The target is NAD(P)H-hydrate epimerase from a Lachnospiraceae bacterium, possibly a single domain of it: MEEYFSGNLSVPLSDCRSKCLGKKLICVAGVGNNGGDGACIAGIIKEKAIKNVETQLIVCGNLEKASWEFLYQLSVYKKLGGNVKFYKEEGDLRKEALSIDDKKSVIIVDALFGTGLAREVAGSFAALIAEMNELKSEGAVVVAVDVPSGINTDNGKVMGIAAFADATITFGYNKKGLITKTGKEYAGRVIVKDIGIPEEAYRKVMNA

The starting binder is a nanobody: EVQLVESGGGLVQAGGSLRLSCVASGITLDGSVLAWYRQPPGNERDWVATIFDGVTTYADSVKGRFTVSRDNAKNTLYLQMNSLEPEDTATYYCWDAPYRIWGQGTLVTVSS

The predicted pose of the binder on its target:
């Protein structure tokens, strides 16, 4: 079974999921490097101008604590004409997911946490992960960047709450936490990519 | 060429106000995460404020006194500084995230 996003990072799905390419992509991003990778994915989809595919970036966290890479990717996405909202309260993700007639046409990119998660997930991040899991149970497709948010990459332990993904696109190598019994349950199909998202595509937009 | 040029610095008495400008050329500021930093004499560069799409954040030391804003029509970032204190004396820099560039800086001196 192949998995893909529309655009340069996509690998075609060979089952019913590939036939259900969404009409809306919602990237849920933390303010670290994993969120930057999520914003980058949303930007590729926006730049490709894939017909009838709407993008939305939902940022969870404070910009004063954001990584340099995240601030860069956020700016690039916005300059492409991307829509950005900040997660404020329970229900903010659901509102964006249900603005489209058919929930099954919604793809959610989980970019809240990657490697380096040291504490149990709480607060707004936990609420957001819970919303993602509810929307998945209602038919939305969830794709995790690097690791399902809330999974410990070393041992697969659930750190408070974790996102259930249909697929996980991980970079460099497969993480030990993703091959455990629990990790496999949360990660769905794991796709290992050698390198991150191509920066060249985004630089074309920056020069416009 | 791509440039950020700060202006509006100068000597001001404590309690006074200044408005700094950062004019961009070769790039547009619309859509960028933009920030002000400052470097007190003999010290490291410190974060002051960030603006993105109308959302602003401030260092604790300047909250309530400084306001960051942007005028897209003039391609200019502003820092309104009120109730200035001698501790605000520094060279002030603007920063543009997508181009990862700094301006040359503008000196603010606050006398007692």
């Amino acid at each position: 079974m192949e998995e893909y996003f529309s655009g340069n990072l996509s690998v075609p799905l060979s089952d019913c999921r590939s036939k259900c390419l969404g009409k809306k992509l919602i990237c849920v991003a933390g303010v670290g490097n994993n969120g930057g990778d999520g914003a980058c994915i949303a930007g590729i989809i926006k730049e490709k101008a894939i017909k009838n595919v709407e993008t939305q970036l939902i940022v969870c966290g404070n910009l004063e604590k954001a990584s340099w890479e995240f601030l860069y990717q956020l700016s690039v996405y916005k300059k492409l004409g991307g829509n950005v909202k900040f997660y404020k309260e329970e229900g903010d993700l659901r509102k964006e997911a249900l603005s489209i007639d058919d929930k099954k046409s919604v793809i959610i990119v989980d970019a809240l946490f990657g490697t380096g998660l040291a504490r149990e997930v709480a607060g707004s991040f936990a609420a957001l992960i819970a919303e993602m899991n509810e929307l998945k149970s209602e038919g939305a497709v969830v794709v995790a960047v690097d690791v399902p948010s809330g999974i410990n990459t070393d041992n697969g332990k659930v750190m408070g709450i974790a996102a259930f993904a249909d697929a996980t696109i991980t970079f460099g190598y497969n993480k030990k936490g993703l091959i455990t019994k629990t990790g496999k349950e949360y990660a769905g199909r794991v796709i290992v990519k050698d390198i991150g998202i191509p920066e060249e595509a985004y630089r074309k937009v920056m020069n416009a | 060429e791509v440039q950020l040029v700060e202006s509006g610095g100068g000597l001001v008495q404590a309690g006074g106000s200044l408005r700094l400008s950062c004019v961009a050329s070769g790039i547009t500021l619309d859509g960028s995460v933009l920030a002000w930093y400052r470097q007190p004499p003999g010290n490291e560069r410190d974060w002051v404020a960030t603006i993105f799409d109308g959302v602003t954040t401030y260092a604790d030391s300047v909250k309530g006194r400084f306001t960051v804003s942007r005028d897209n029509a003039k391609n200019t970032l502003y820092l309104q500084m009120n109730s200035l204190e001698p501790e605000d004396t520094a060279t002030y820099y603007c920063w543009d995230a997508p181009y990862r560039i700094w301006g040359q800086g503008t000196l603010v001196t606050v006398s007692s």

Residues are numbered sequentially along each chain, not by an antibody scheme. Every structure and effect described here is computed rather than measured.

The site is largely helical. The target's Trp68, Leu71, Tyr72 and Leu74 form a hydrophobic surface, with Glu64 and Glu69 toward one end and Lys78 and Lys79 at the other. Val84 and Phe86 lie on a strand alongside. The nanobody meets this site with all three CDR loops and part of its framework. Each design modifies the parent, the best sequence so far, which is initially the starting binder.

## Design 1: S32E

S32E, in CDR1, is predicted to destabilize the complex strongly. The parent's Ser32 hydrogen-bonds to the target's Lys79. Glutamate instead packs against that lysine, forms a salt bridge with it and hydrogen-bonds to the target's Ser75. In CDR3, however, Pro98 loses contact with Lys79 and Arg100 loses its salt bridge to the target's Glu69. The local gain apparently comes at another loop's expense, and Ser32 stays.

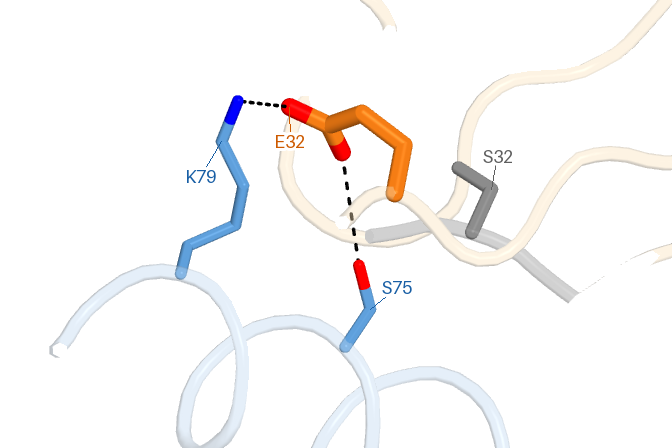
S32E beside the target's Ser75 and Lys79, with the old side chain gray, the new one orange and target residues blue. The close-ups each come from a single predicted structure, whose polar contacts are dashed; the text counts only contacts that most of the models share.

## Design 2: D30H

Predicted stability falls with D30H, also in CDR1. Both aspartate and histidine hydrogen-bond to the target's Lys79 through the backbone, so the contacts do not explain the drop. Losing a negative charge near a lysine may matter. Asp30 is retained.

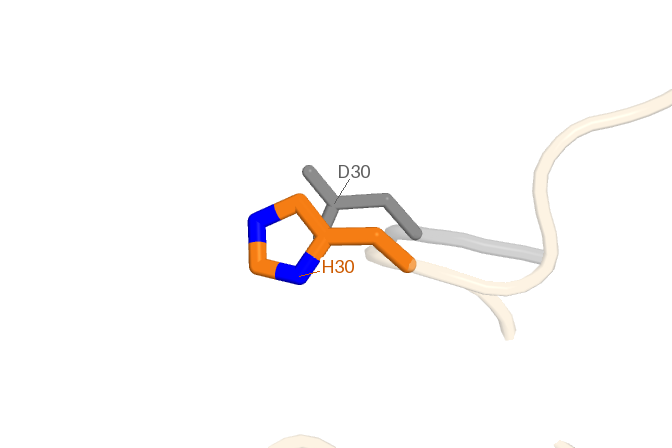
D30H, with no target residue near enough to be drawn.

## Design 3: S32Y and P98G

Together, S32Y and P98G are predicted to destabilize the complex markedly. Tyr32 only grazes the target's Lys79, and Gly98 gives up proline's packing against Ser75 and Lys79. The binder's Val33 gains packing on Ser75, but Thr28 and Asp30 lose their backbone hydrogen bonds to Lys79. Either substitution could have loosened the hold on this lysine, and neither is kept.

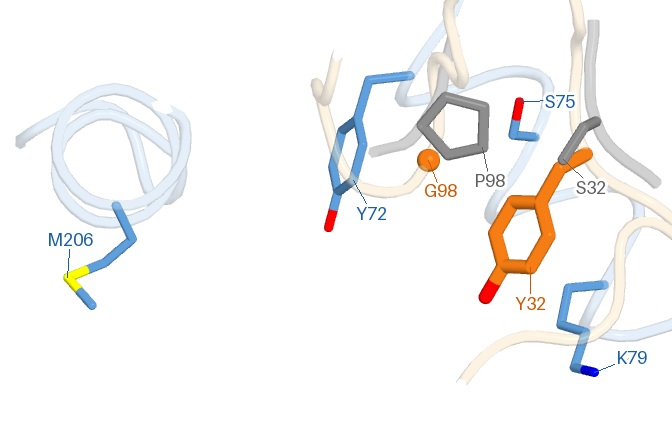
S32Y and P98G with the target's Tyr72, Ser75, Lys79 and Met206.

## Design 4: V33L and F52V

Combining V33L in CDR1 with F52V in CDR2 brings a large predicted destabilization, and no reliable binding pose emerges. In the parent, Val33 touches the target's Leu71 and Leu74, while Phe52 spans Leu63, Leu74, Lys78, Val84 and Phe86. Valine probably cannot cover the same area as the ring, though the added bulk at 33 could also contribute. The parent stands.

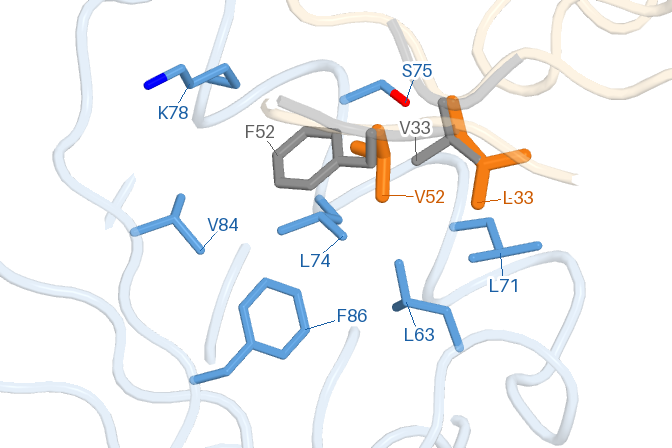
V33L and F52V overlaid on the parent's pose, near the target's Leu71, Leu74, Val84 and Phe86.

## Design 5: F52I

F52I alone is predicted to destabilize the complex severely, again leaving the pose uncertain. Isoleucine is hydrophobic, but like valine it is branched and smaller than phenylalanine. The target's patch around Leu74, Val84 and Phe86 seems to need the reach of a broad, flat ring, so Phe52 remains.

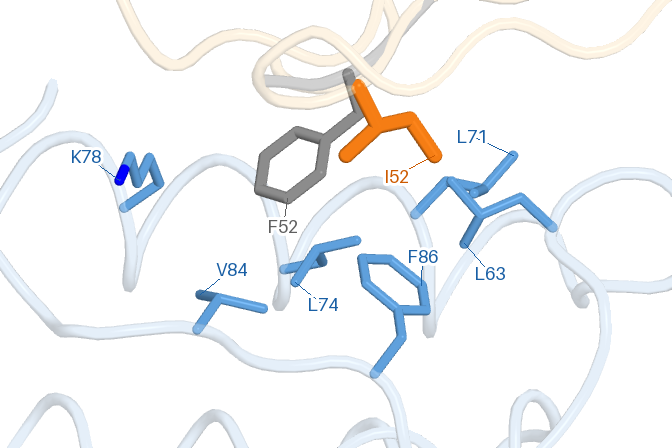
F52I overlaid on the parent's pose, among the target's Leu63, Leu74, Lys78, Val84 and Phe86.

## Design 6: S32K and A97P

A steep loss of predicted stability follows S32K with A97P, and the nanobody cannot be placed with confidence. Lysine would put a positive charge where serine hydrogen-bonds to the target's Lys79. Proline would constrain the CDR3 backbone where alanine rests on the target's Leu71. Either could be responsible, and both are discarded.

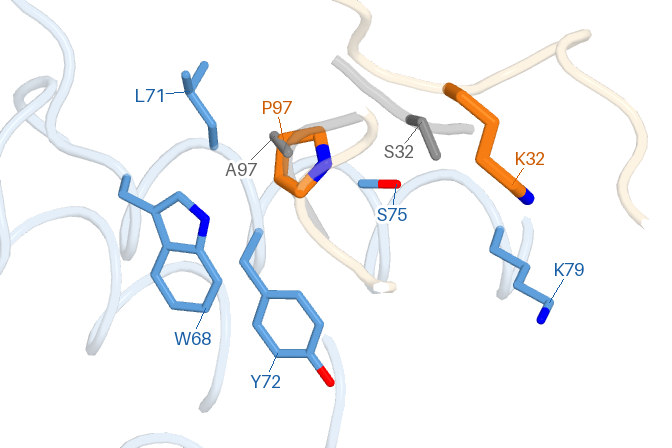
S32K and A97P with the target's Trp68, Leu71, Tyr72, Ser75 and Lys79.

## Design 7: D53G

D53G, in CDR2, is predicted to destabilize the complex greatly, with no dependable pose. The parent's Asp53 packs against the target's Lys78 and forms a salt bridge with it. Glycine can do neither and makes the loop more flexible, which plausibly removes an anchor. The parent is unchanged.

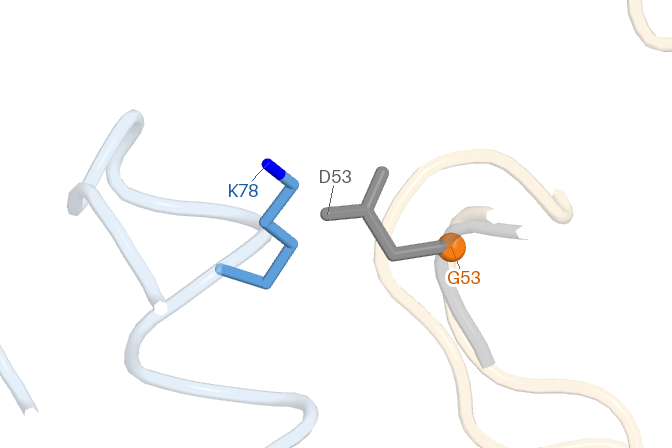
D53G overlaid on the parent's pose, beside the target's Lys78.

## Design 8: D53E and V55E

The CDR2 pair D53E and V55E is predicted to stabilize the complex. Glu53 preserves the packing and salt bridge with the target's Lys78. Glu55 packs on the target's Phe86, as valine did, and adds a salt bridge to Lys88. Glutamate suits such a spot because its carbon stem can lie against a ring while its charged tip reaches a lysine.

The binder's Thr57 also gains a hydrogen bond to the target's Asn62 and packing on Leu63. The credit cannot be divided between the two substitutions, and both enter the new parent.

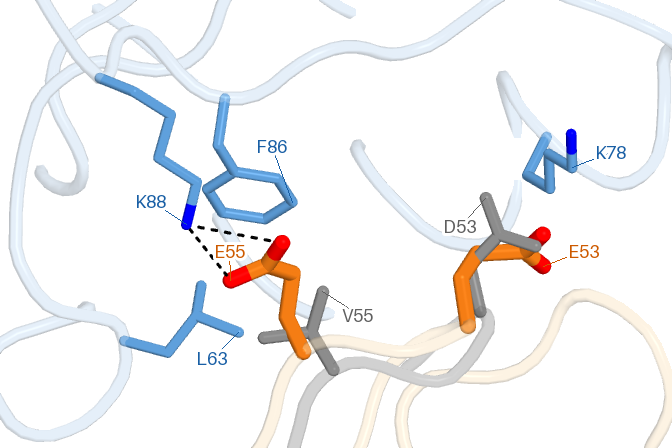
D53E and V55E with the target's Leu63, Lys78, Phe86 and Lys88.

## Design 9: V33A

V33A, in CDR1, is predicted to stabilize the complex further. Alanine keeps valine's packing on the target's Leu71 and its backbone hydrogen bond to Ser75, but no longer reaches Leu74. Contacts alone do not explain the gain; perhaps a smaller side chain lets the loop settle more comfortably against the helix. This design becomes the parent.

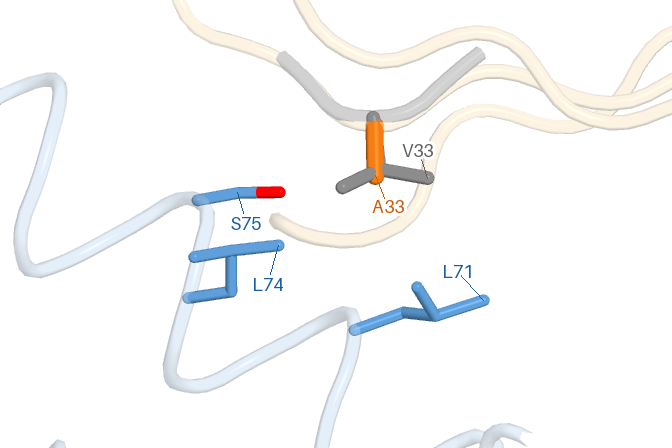
V33A beside the target's Leu71, Leu74 and Ser75.

## Design 10: S32P and T57S

With S32P and T57S, the complex is predicted to be far less stable, and its pose is unresolved. Proline removes the hydroxyl that bonds to the target's Lys79 and restricts CDR1. Serine at 57 could still bond to the target's Asn62, but lacks the methyl group that may help threonine pack on Leu63 and Glu64. Their effects cannot be separated, and neither carries forward.

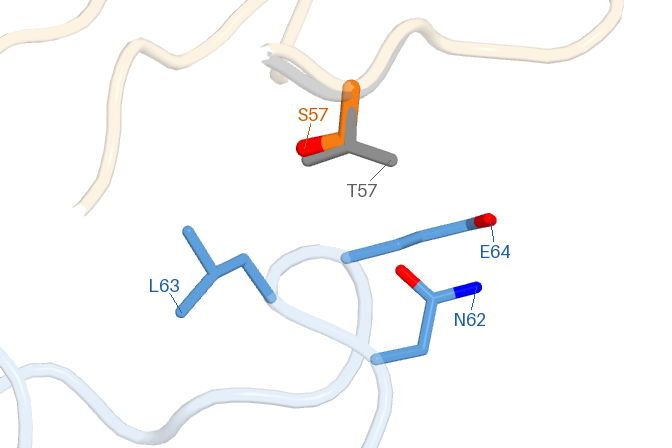
T57S overlaid on the parent's pose, near the target's Asn62, Leu63 and Glu64.

## Design 11: L29H and G31A

L29H and G31A, both in CDR1, are predicted to destabilize the complex sharply, leaving no trustworthy pose. The original residues make only marginal contact near the target's Lys79, so lost contacts explain little. They may instead shape the loop, with leucine packing inward and glycine permitting a tight turn. Both original residues stay.

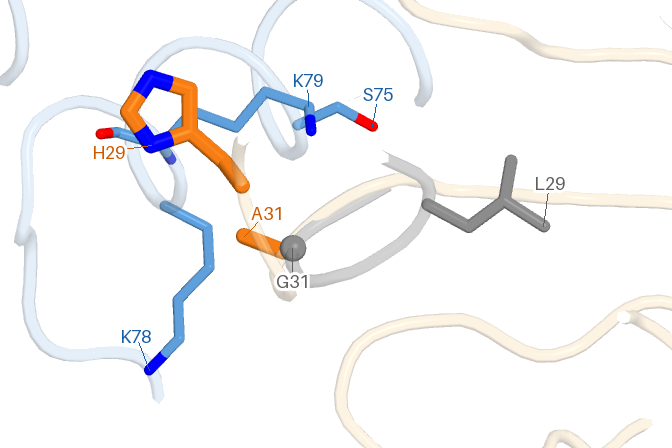
L29H and G31A overlaid on the parent's pose, near the target's Ser75, Lys78 and Lys79.

## Design 12: A97Y

A97Y, in CDR3, leaves predicted stability essentially unchanged. Tyrosine keeps alanine's contact with the target's Leu71 and extends to Trp68. Meanwhile, the binder's Trp95 loses its packing on Leu71, and Thr57 its hydrogen bond to Asn62. Gains and losses appear to cancel, so the parent keeps Ala97.

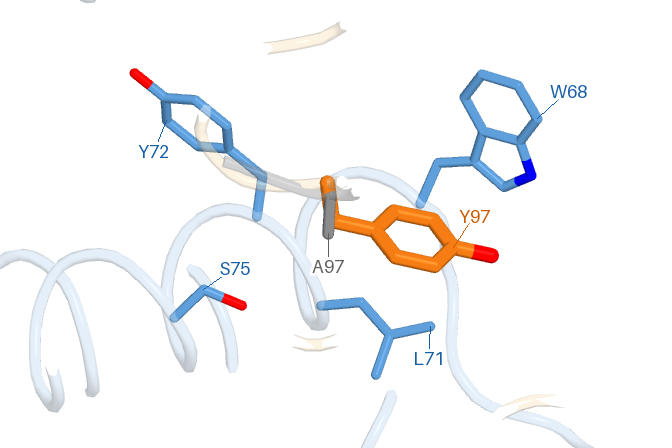
A97Y with the target's Trp68, Leu71, Tyr72 and Ser75.

## Design 13: A97M

A97M is predicted to destabilize the complex substantially. Like tyrosine, methionine packs on the target's Trp68 and Leu71 and costs Thr57 its hydrogen bond. The binder's Pro98 and Arg100 gain packing on Tyr72 and Trp68, respectively, but its framework Tyr37 loses both a hydrogen bond and packing with Trp68. Since the larger tyrosine is tolerated, disturbing Tyr37 is a likelier cause than size alone. Ala97 again stays.

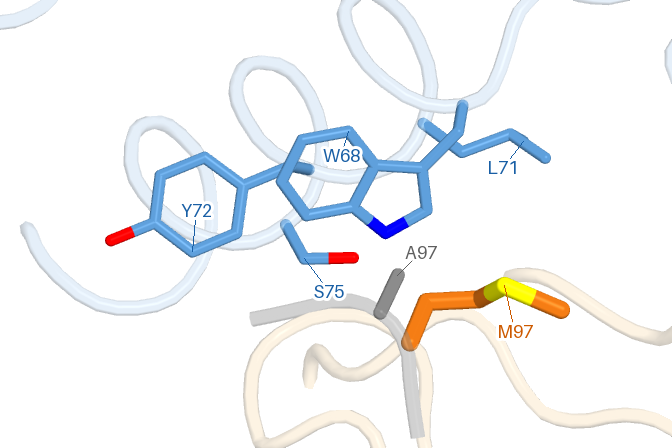
A97M with the target's Trp68, Leu71, Tyr72 and Ser75.

## Design 14: T50R and W95M

Pairing T50R in CDR2 with W95M in CDR3 causes a large predicted destabilization. Threonine hardly reaches the target, whereas Arg50 hydrogen-bonds to the backbone of its Leu63, Glu64 and Ala66 and packs on Leu71. Met95 keeps tryptophan's contact with the target's Trp68 but loses Leu71, and the binder's Thr57 no longer bonds to Asn62. The new bonds may not repay the cost of burying a charge or losing the ring. The pair is dropped.

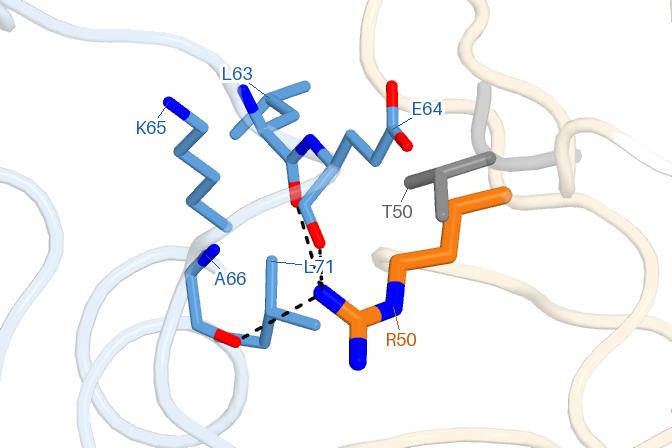
T50R with the target's Leu63, Glu64, Lys65, Ala66 and Leu71.

## Design 15: W95M and R100F

W95M with R100F is predicted to destabilize the complex heavily, and no convincing pose is found. The parent's Arg100 lies against the target's Tyr72 and forms a salt bridge with Glu69, which phenylalanine cannot do. Both designs containing Met95 fare poorly, hinting that tryptophan matters, though neither isolates it. The parent is retained.

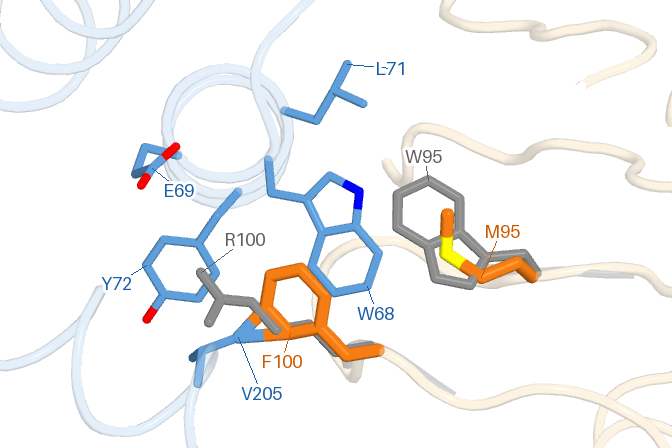
W95M and R100F with the target's Trp68, Glu69, Leu71, Tyr72 and Val205.

## Design 16: S32W and A33S

Predicted stability drops steeply with S32W and A33S, and the pose is again in doubt. Tryptophan may crowd the place where serine bonds to the target's Lys79, while Ser33 would bring a polar group against Leu71. Either could be costly, and neither is adopted.

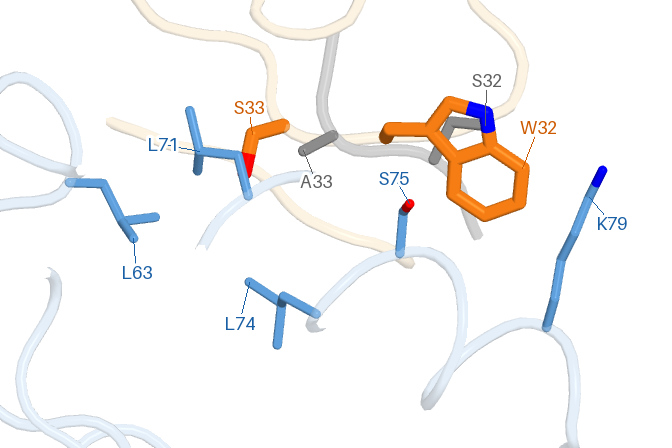
S32W and A33S with the target's Leu63, Leu71, Leu74, Ser75 and Lys79.

## What the target wants

The best sequence is design 9, carrying V33A, D53E and V55E: EVQLVESGGGLVQAGGSLRLSCVASGITLDGSALAWYRQPPGNERDWVATIFEGETTYADSVKGRFTVSRDNAKNTLYLQMNSLEPEDTATYYCWDAPYRIWGQGTLVTVSS

It has a confidently modelled interface and is predicted to form a far more stable complex than the starting binder.

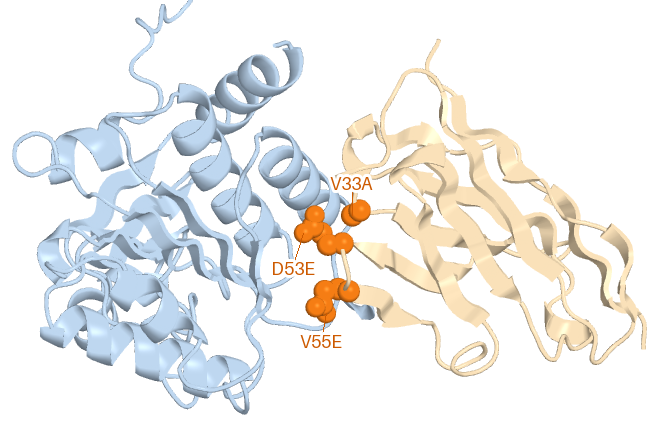
The final complex, with the target pale blue, the binder pale orange and the side chains that differ from the start as orange spheres.

In CDR2, the predictions favor phenylalanine at 52 over the hydrophobic patch and glutamates at 53 and 55 facing the target's Lys78 and Lys88. In CDR1, they favor small residues, Ser32 and Ala33, against the helix, with Asp30 near the target's Lys79. Every replacement of Ser32 fares poorly, though only glutamate is tested alone.

On less direct evidence, they favor keeping the binder's Trp95 and Tyr37 against Trp68, Thr57 by Asn62, Pro98 against Ser75 and Lys79, and Arg100 paired with Glu69. Position 97 accepts alanine or tyrosine.

The predictions argue against a smaller branched residue at 52, glycine at 53, histidine at 30, methionine at 97, and new contacts that displace existing ones elsewhere in the interface.